# Editing a nanobody against an actinomycete XRE family regulator

A tryptophan, the only one in the target sequence, sat on a strand at the site explored here, with helix and loop residues nearby. The target was an XRE family transcriptional regulator from Actinomycetes, possibly a single domain of it, and the binder was a nanobody. All structures and effects on binding came from a prediction model, and none from an experiment.

Target sequence: MSKRVVTLRTPGDIGLALQQARLSQGLTQHDIAGQLGIPQSTVSEMESGKSTIYLRHLLEMARLSKLEISAEWDARAAAALDDSTGNSTDNSTDNAKQAHETRD

Starting nanobody: QVQLQESGGGLVQPGGSLRLSCAASGDVSSIIGVGWYRQSPGKQRELVATIFNTGLIEHVYSVKGRFTISRENAKNAWYLQMNSLKPEDTGVYYCHARLTGGRHSWGQGTQVTVSS

A model of the two together, with the target as the first chain:
């Protein structure tokens, strides 16, 4: 199982990394929202990179100081992904996941 | 659906360089990132690098400083520049698109062989 590494420069980078890490664990936004006790819409905004002035300044200070902030997580290898022939199925399973994630 | 058309690859000596290319067609607006995975014989596919539409780059440690991933936005094309190649980089390299909703699409794969 390989570790994935990203360099985080913006609130958008952080949001996207959080989304990808969540997906790698098979979790929905609803699952995260429930565990944190916050609305699912708040989780969605965070994954889209919504930020505060504090966070923006923190990241800019890091940039100016040449401090690299990175994230690392274990994710499943591509072994669970479908056939590599280019016939990806945009199927009902993905739609059900999306519908489930947007409910509540 | 997203279709991925790959090119590049081949046989090189250790220390050599190769550049892989991947072009997307179809529902390209659903793409959130494109990158490469590689598979050695008898092993699972492993991530090499991905560049997301935001510019965020994800990679494995073993390619840091040697491989560079980039995107040419106007052409829906992505490139993996592989420098300082080592025998352990040998494998089939698959272009991989991450799509909205956790979906994905794969290219056909390109052989990269590093040996003297």
């Amino acid at each position: 199982m390989s570790k994935r590494v990203v360099t985080l420069r913006t609130p958008g980078d952080i949001g996207l990394a959080l989304q990808q890490a969540r997906l790698s664990q098979g979790l929905t936004q609803h699952d995260i929202a429930g565990q944190l006790g916050i609305p699912q819409s708040t989780v969605s905004e965070m994954e889209s990179g919504k930020s505060t002035i504090y966070l923006r300044h923190l990241l800019e200070m890091a940039r100016l100081s040449k401090l690299e902030i990175s994230a690392e997580w274990d994710a499943r290898a591509a072994a669970a992904l479908d056939d590599s022939t280019g016939n990806s199925t945009d199927n009902s399973t993905d739609n059900a996941k999306q519908a489930h994630e947007t409910r509540d | 659906q997203v279709q991925l058309q790959e090119s590049g690859g081949g046989l090189v000596q250790p220390g050599g360089s190769l550049r892989l290319s991947c072009a997307a067609s179809g529902d390209v607006s659903s793409i959130i990132g494109v990158g490469w995975y590689r598979q050695s014989p008898g092993k699972q596919r492993e991530l090499v690098a991905t560049i997301f539409n935001t510019g965020l780059i994800e990679h494995v440690y073993s390619v840091k400083g040697r491989f560079t991933i980039s995107r040419e936005n106007a052409k829906n094309a992505w490139y993996l520049q592989m420098n300082s190649l080592k025998p352990e980089d040998t494998g089939v390299y698959y272009c991989h698109a991450r799509l909205t909703g956790g979906r994905h699409s794969w290219g056909q794969g390109t052989q990269v062989t590093v040996s003297s």

Residues were numbered sequentially along each chain, without an antibody numbering scheme. At each step a script edited the parent, meaning the best nanobody so far.

## Step 1: H59M+R98P+G102S

H59 lay in the binder's CDR2, and R98 and G102 in CDR3. Their contacts were unknown because the starting nanobody could not be placed reliably on the target. Together the edits improved predicted binding, and all three were carried forward.

M59 formed a backbone-to-backbone hydrogen bond with target V5, on a strand. P98 had no consistent partner, while S102 grazed target S88, T89, D90 and D94. This step alone could not show which edit mattered.

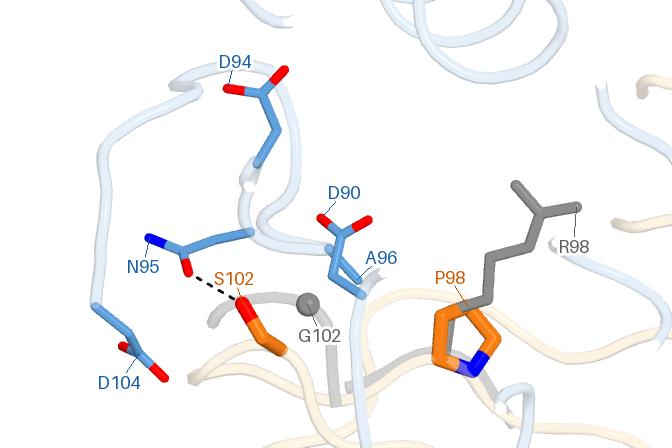
G102S and R98P near target D90, D94 and N95, with the old binder overlaid on the new pose, old side chains gray, new ones orange and target residues blue. Here and below, any dashes link polar atoms that lie close in one sampled model; the text counts only contacts that most of the models share.

## Step 2: M59H

Histidine returned in place of M59, whose backbone bonded to target V5. The variant was predicted to bind much more weakly, so methionine stayed.

No reliable complex emerged. Histidine has the same backbone groups for that bond, so methionine probably helped indirectly, perhaps by favoring an extended shape that could pair with the target strand.

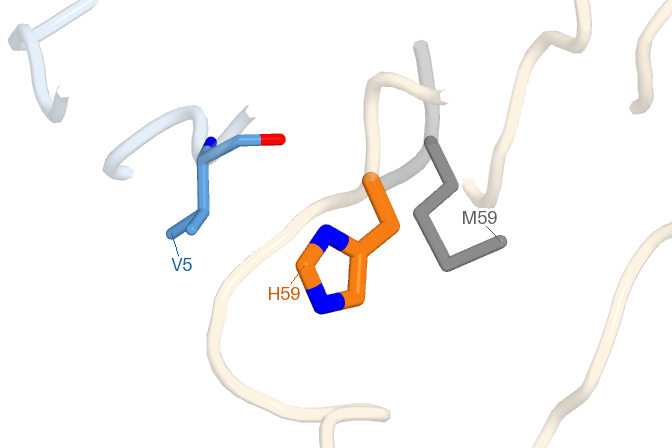
M59H beside target V5.

## Step 3: T54Y

T54, a CDR2 residue that brushed target L16, became tyrosine. Predicted binding was greatly reduced, and the edit was dropped.

The model no longer settled on a placement. A light contact need not mean spare room, and the aromatic ring may have been too large for this spot beside the target helix.

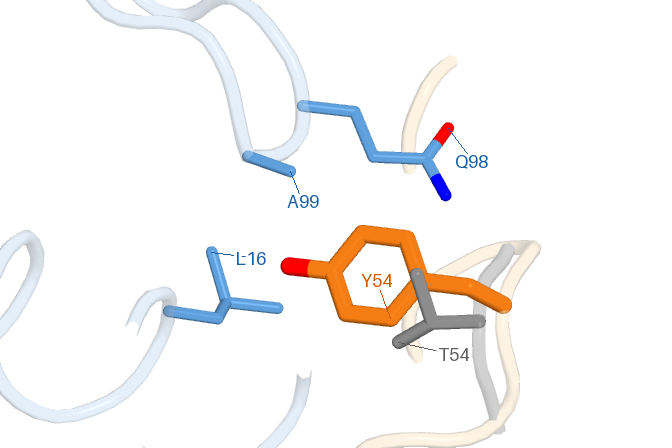
T54Y overlaid on the parent's pose, with target L16, Q98 and A99.

## Step 4: S102G

Glycine was restored at binder S102, which had only skimmed target S88, T89, D90 and D94. The edit was predicted to be roughly neutral, and the parent kept serine.

The nanobody shifted, and G102 made no lasting contact. Serine's faint interactions had apparently contributed little to the gain in step 1.

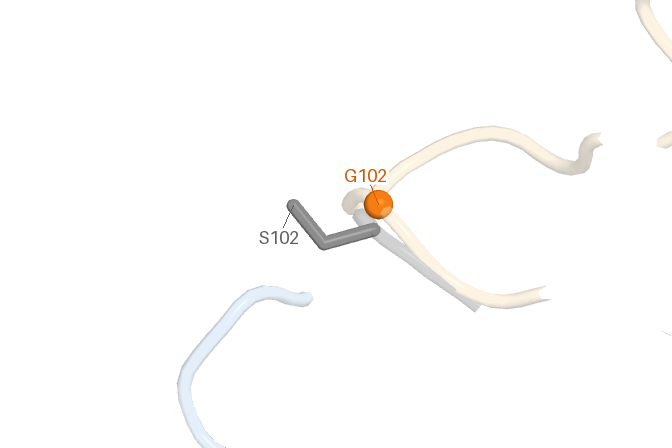
S102G with the old binder overlaid on the new pose and no target residue close enough to draw.

## Step 5: G33P+T54S+E58I

G33 in CDR1 had no regular target contact, and T54 lightly touched target L16. E58 in CDR2 formed a salt bridge with target R4 and rested against V6, Q20 and W73. The combination was predicted to diminish binding and was set aside.

The variant had no dependable placement. Proline could have strained CDR1, serine removed a methyl group, and isoleucine gave up a charge, but this step could not separate their effects.

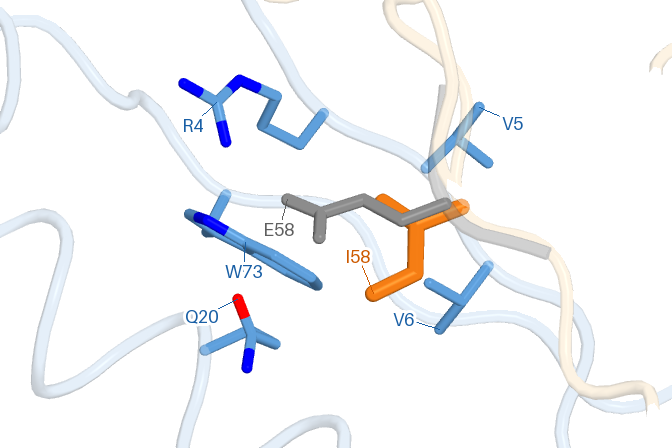
E58I in the variant overlaid on the parent's pose, with target R4, V6, Q20 and W73.

## Step 6: F52P

Proline replaced F52, whose ring in CDR2 lay against target helix residues L16 and Q20. By the model, this variant was far less likely to bind, and F52 was retained.

No convincing complex was found. Losing the ring's broad nonpolar contact with the helix was a likely cause, and proline may also have distorted the binder's backbone.

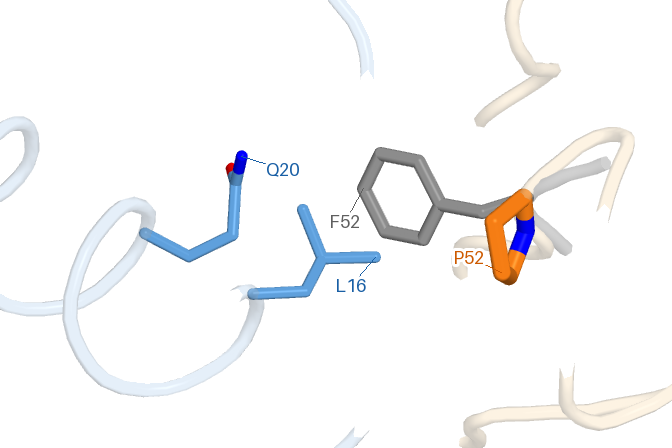
F52P overlaid on the parent's pose, with target L16 and Q20.

## Step 7: E58I

This edit changed only E58, the binder residue that paired with target R4 and touched V6, Q20 and W73. It was predicted to boost binding, and the variant became the parent.

I58 lost the salt bridge, kept the other contacts and added target L81. The pose shifted: binder I32 met target D83, and framework residue Y37 hydrogen-bonded to the backbone of target A79 and L81. A branched hydrophobic side chain probably suited the largely nonpolar surroundings better than a carboxylate did. The setback in step 5 therefore seemed to involve G33P, T54S or both.

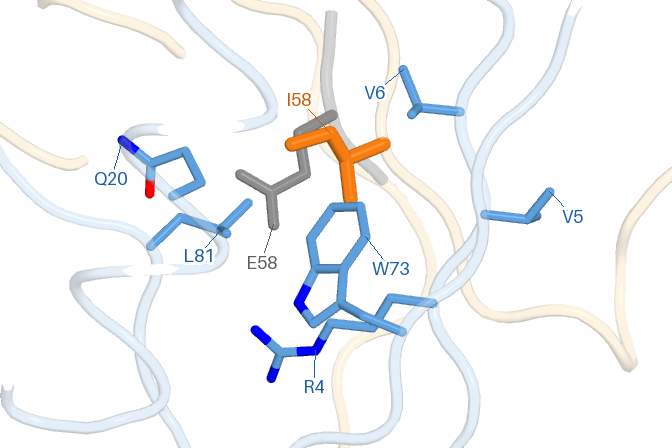
E58I among target R4, V6, Q20, W73 and L81.

## Step 8: L99K

L99 in CDR3, in glancing contact with target D83, was changed to lysine. The edit was predicted to be strongly deleterious and was not kept.

Despite its positive charge, K99 found no steady partner. The nanobody moved, losing the contact of its I32 with target D83 and the hydrogen bonds from its Y37 and L47 to target A79 and A77, respectively. Leucine may have supported a CDR3 shape that accommodated this target loop.

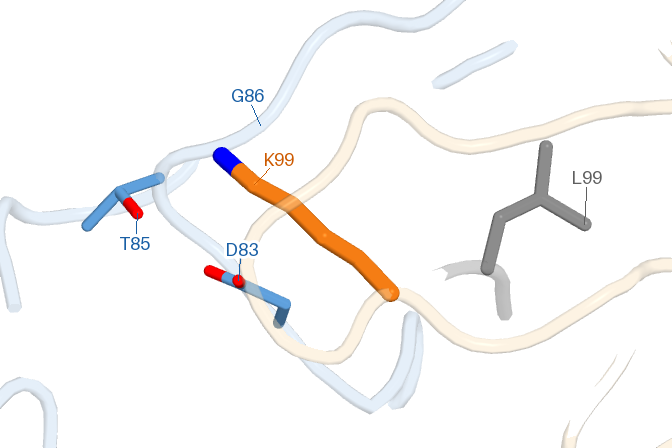
L99K near target D83, T85 and G86, with the old binder overlaid on the new pose.

## Step 9: G101L

Leucine took the place of G101, a CDR3 residue whose backbone hydrogen-bonded to target D83. Predicted binding was reduced, leaving the parent as it was.

In a shifted pose, L101 lay against target Q19 and binder V60 reached target S2. Binder I32 lost target D83, and binder Y37 lost its bonds to target A79 and L81. Glycine's small size or backbone freedom was probably needed for CDR3 to fit against the target loop.

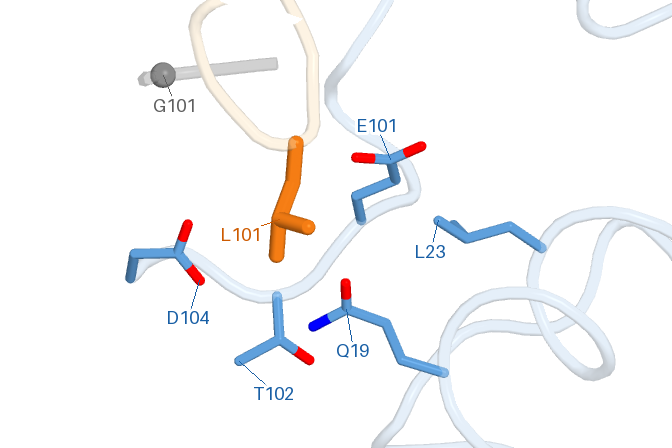
G101L near target Q19 and L23, with the old binder overlaid on the new pose.

## Step 10: H96Y

H96 in CDR3, which just reached target A80 and L81, became tyrosine. The resulting nanobody was predicted to bind far more weakly and was discarded.

Y96 only grazed target L81 and T93. The pose changed with the same trade as in step 9: binder V60 gained target S2, while binder I32 and Y37 lost their hold on the target loop. The larger ring may have crowded that loop out of position.

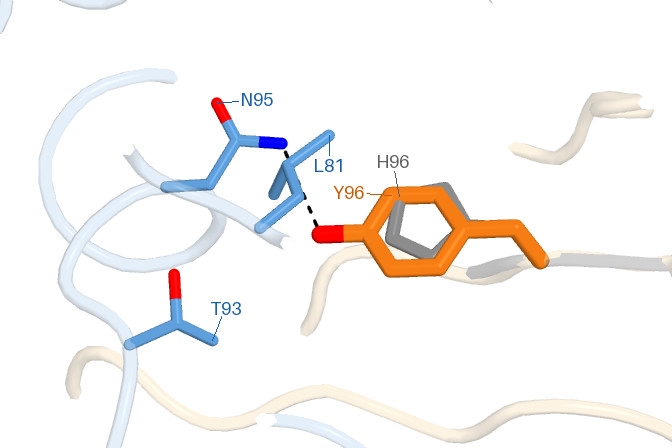
H96Y near target L81, T93 and N95, with the old binder overlaid on the new pose.

## Step 11: S102H

Binder S102, which in this parent brushed target D82 and D83, was replaced by histidine. The variant was predicted to bind more tightly and took over as parent.

H102 touched the same aspartates, still only lightly, so the contacts did not explain the gain. Histidine can donate hydrogen bonds and sometimes carries a positive charge, which might suit an acidic neighborhood, but no specific bond supported that idea.

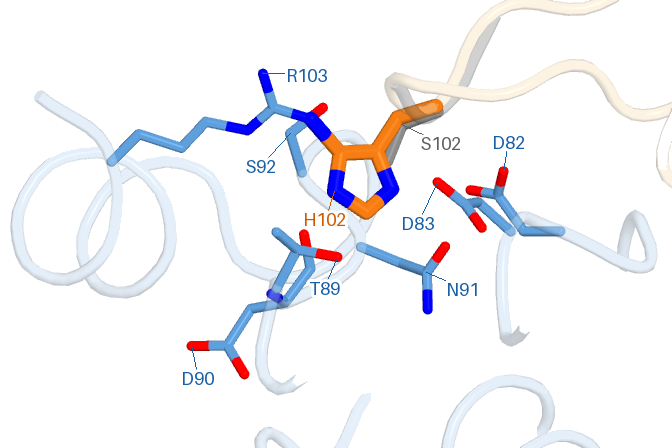
S102H near target D82, D83 and D90, with the old binder overlaid on the new pose.

## Step 12: H104K

H104 in CDR3 leaned on target D82 and hydrogen-bonded to it. Changing it to lysine was predicted to diminish binding sharply, so histidine remained.

K104 touched target A80 instead of pairing with the aspartate, and binder I58 exchanged its contact with target L81 for one with R4. The shape and bonding geometry of the histidine ring seemed to matter more than a complementary charge.

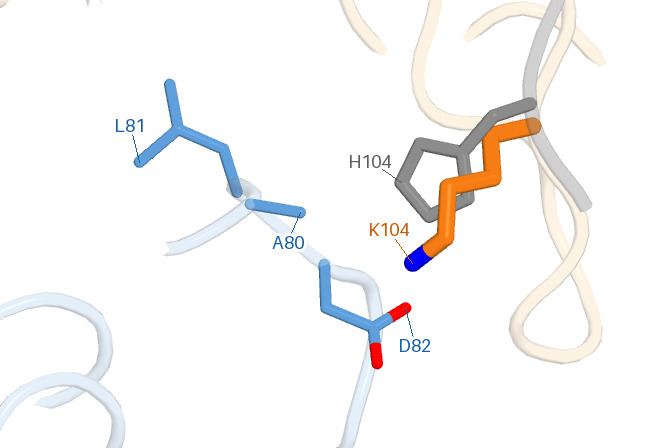
H104K beside target A80, L81 and D82.

## Step 13: P98R

The starting arginine was put back at binder P98, which by now sat against target L81 and D82. By the model, the nanobody became much less likely to bind, and proline was kept.

The variant could not be positioned with confidence. This reversal isolated proline's value, at least in this parent. Its compact, rigid ring probably shaped CDR3 against the target loop in a way that a long, flexible side chain could not.

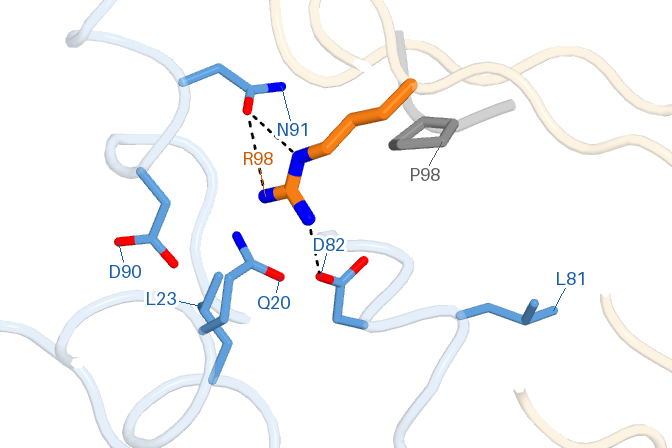
P98R with target Q20, L23, L81 and D82.

## Step 14: I58Y

Tyrosine replaced binder I58, which was nestled among target V6, Q20, W73 and L81. Predicted binding was severely reduced, and the parent stood.

No trustworthy pose remained to inspect. With isoleucine favored over both glutamate and tyrosine, this pocket appeared to select for size as well as nonpolar character, leaving too little room for a hydroxyl-bearing ring.

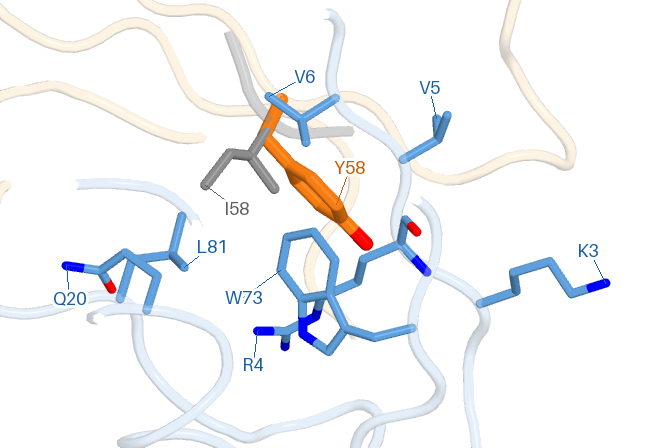
I58Y overlaid on the parent's pose, with target V6, Q20, W73 and L81.

## Step 15: T54L

Binder T54, in marginal contact with target L16, was changed to leucine. This edit was predicted to be highly deleterious and went no further.

As with tyrosine in step 3, the model found no clear placement. An aromatic and an aliphatic replacement had now fared alike, suggesting that CDR2 needed threonine's small size or its hydroxyl here.

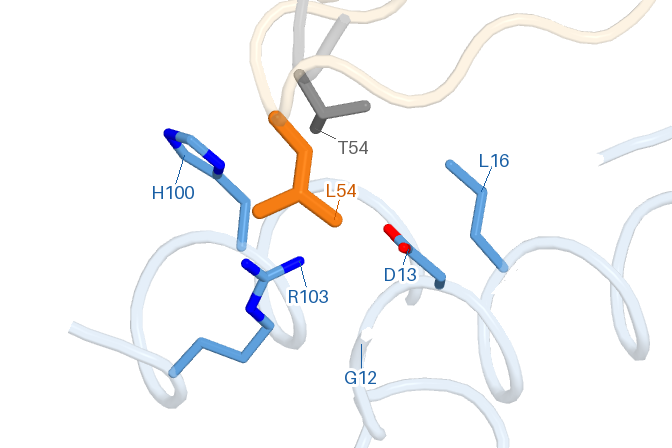
T54L near target G12, D13 and L16.

## Step 16: F52K

Lysine was substituted for binder F52, which now contacted target L81 as well as L16 and Q20. The variant was predicted to bind much more weakly, so phenylalanine stayed.

Its position on the target was unresolved. Lysine lacks proline's backbone restrictions yet fared as poorly as proline had in step 6, which pointed to the missing hydrophobic ring as a shared cause. Placing a charge between target leucines may have added to the cost.

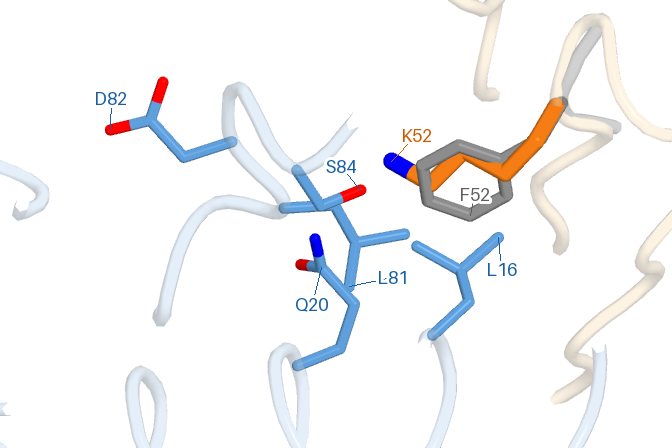
F52K overlaid on the parent's pose, with target L16, Q20 and L81.

## Step 17: P98M

Binder P98, resting on target L81 and D82, became methionine. The edit was predicted to diminish binding, though less than arginine had, and it was not adopted.

M98 kept those contacts and added target D83, while binder Q44 reached target A78. However, binder Y37 lost its hydrogen bond to the backbone of target A79. The added contacts apparently did not make up for that bond or for proline's rigidity.

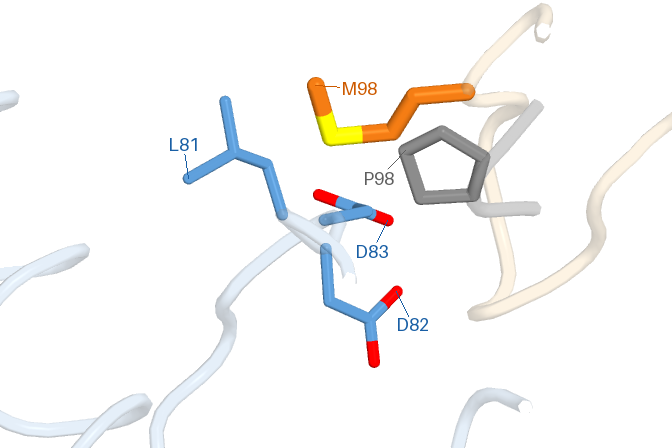
P98M beside target L81, D82 and D83.

## The design with E58I+H59M+R98P+G102H

The best design was the parent established in step 11. Its predicted binding was greatly improved over the start, although the model was only moderately confident in the interface.

Final nanobody: QVQLQESGGGLVQPGGSLRLSCAASGDVSSIIGVGWYRQSPGKQRELVATIFNTGLIIMVYSVKGRFTISRENAKNAWYLQMNSLKPEDTGVYYCHAPLTGHRHSWGQGTQVTVSS

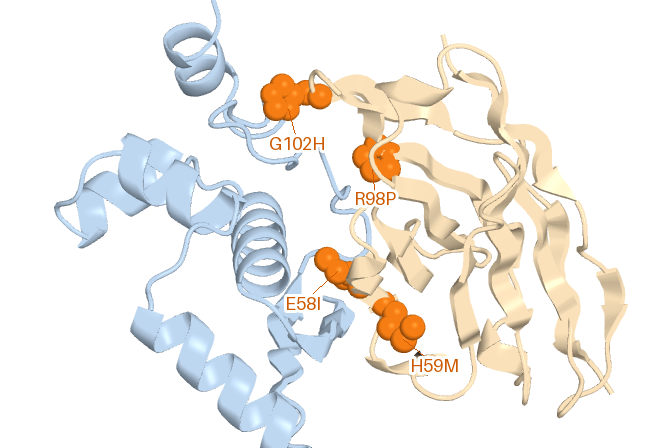
The whole final complex, with the target pale blue, the binder pale orange and side chains that differ from the start as orange spheres.

## What this target wanted from a binder

The predictions favored a hydrophobic CDR2, with a medium-sized, branched I58 against target V6, Q20, W73 and L81, and an aromatic F52 against target L16, Q20 and L81. Binder M59 and Y61 paired through their backbones with target V5 and K3, and methionine was strongly preferred to histidine at position 59.

Along the target loop from A77 to D83, the predictions favored a CDR3 with rigid P98, small G101 and hydrogen-bonding H104. They also preferred binder H96, L99 and H102, despite their light contacts. Framework residues Y37, R45 and L47 bonded to that loop's backbone. These were never edited, but every variant that lost a Y37 bond was predicted to bind more weakly.

The model disfavored extra bulk at binder positions 54, 96 and 101, glutamate or tyrosine at 58, loss of the ring at 52, and long, flexible side chains at 98. Lysine at 99 or 104 was also disfavored, even beside the target's aspartates. Overall, the predictions favored close fit and preserved backbone hydrogen bonds over added positive charge.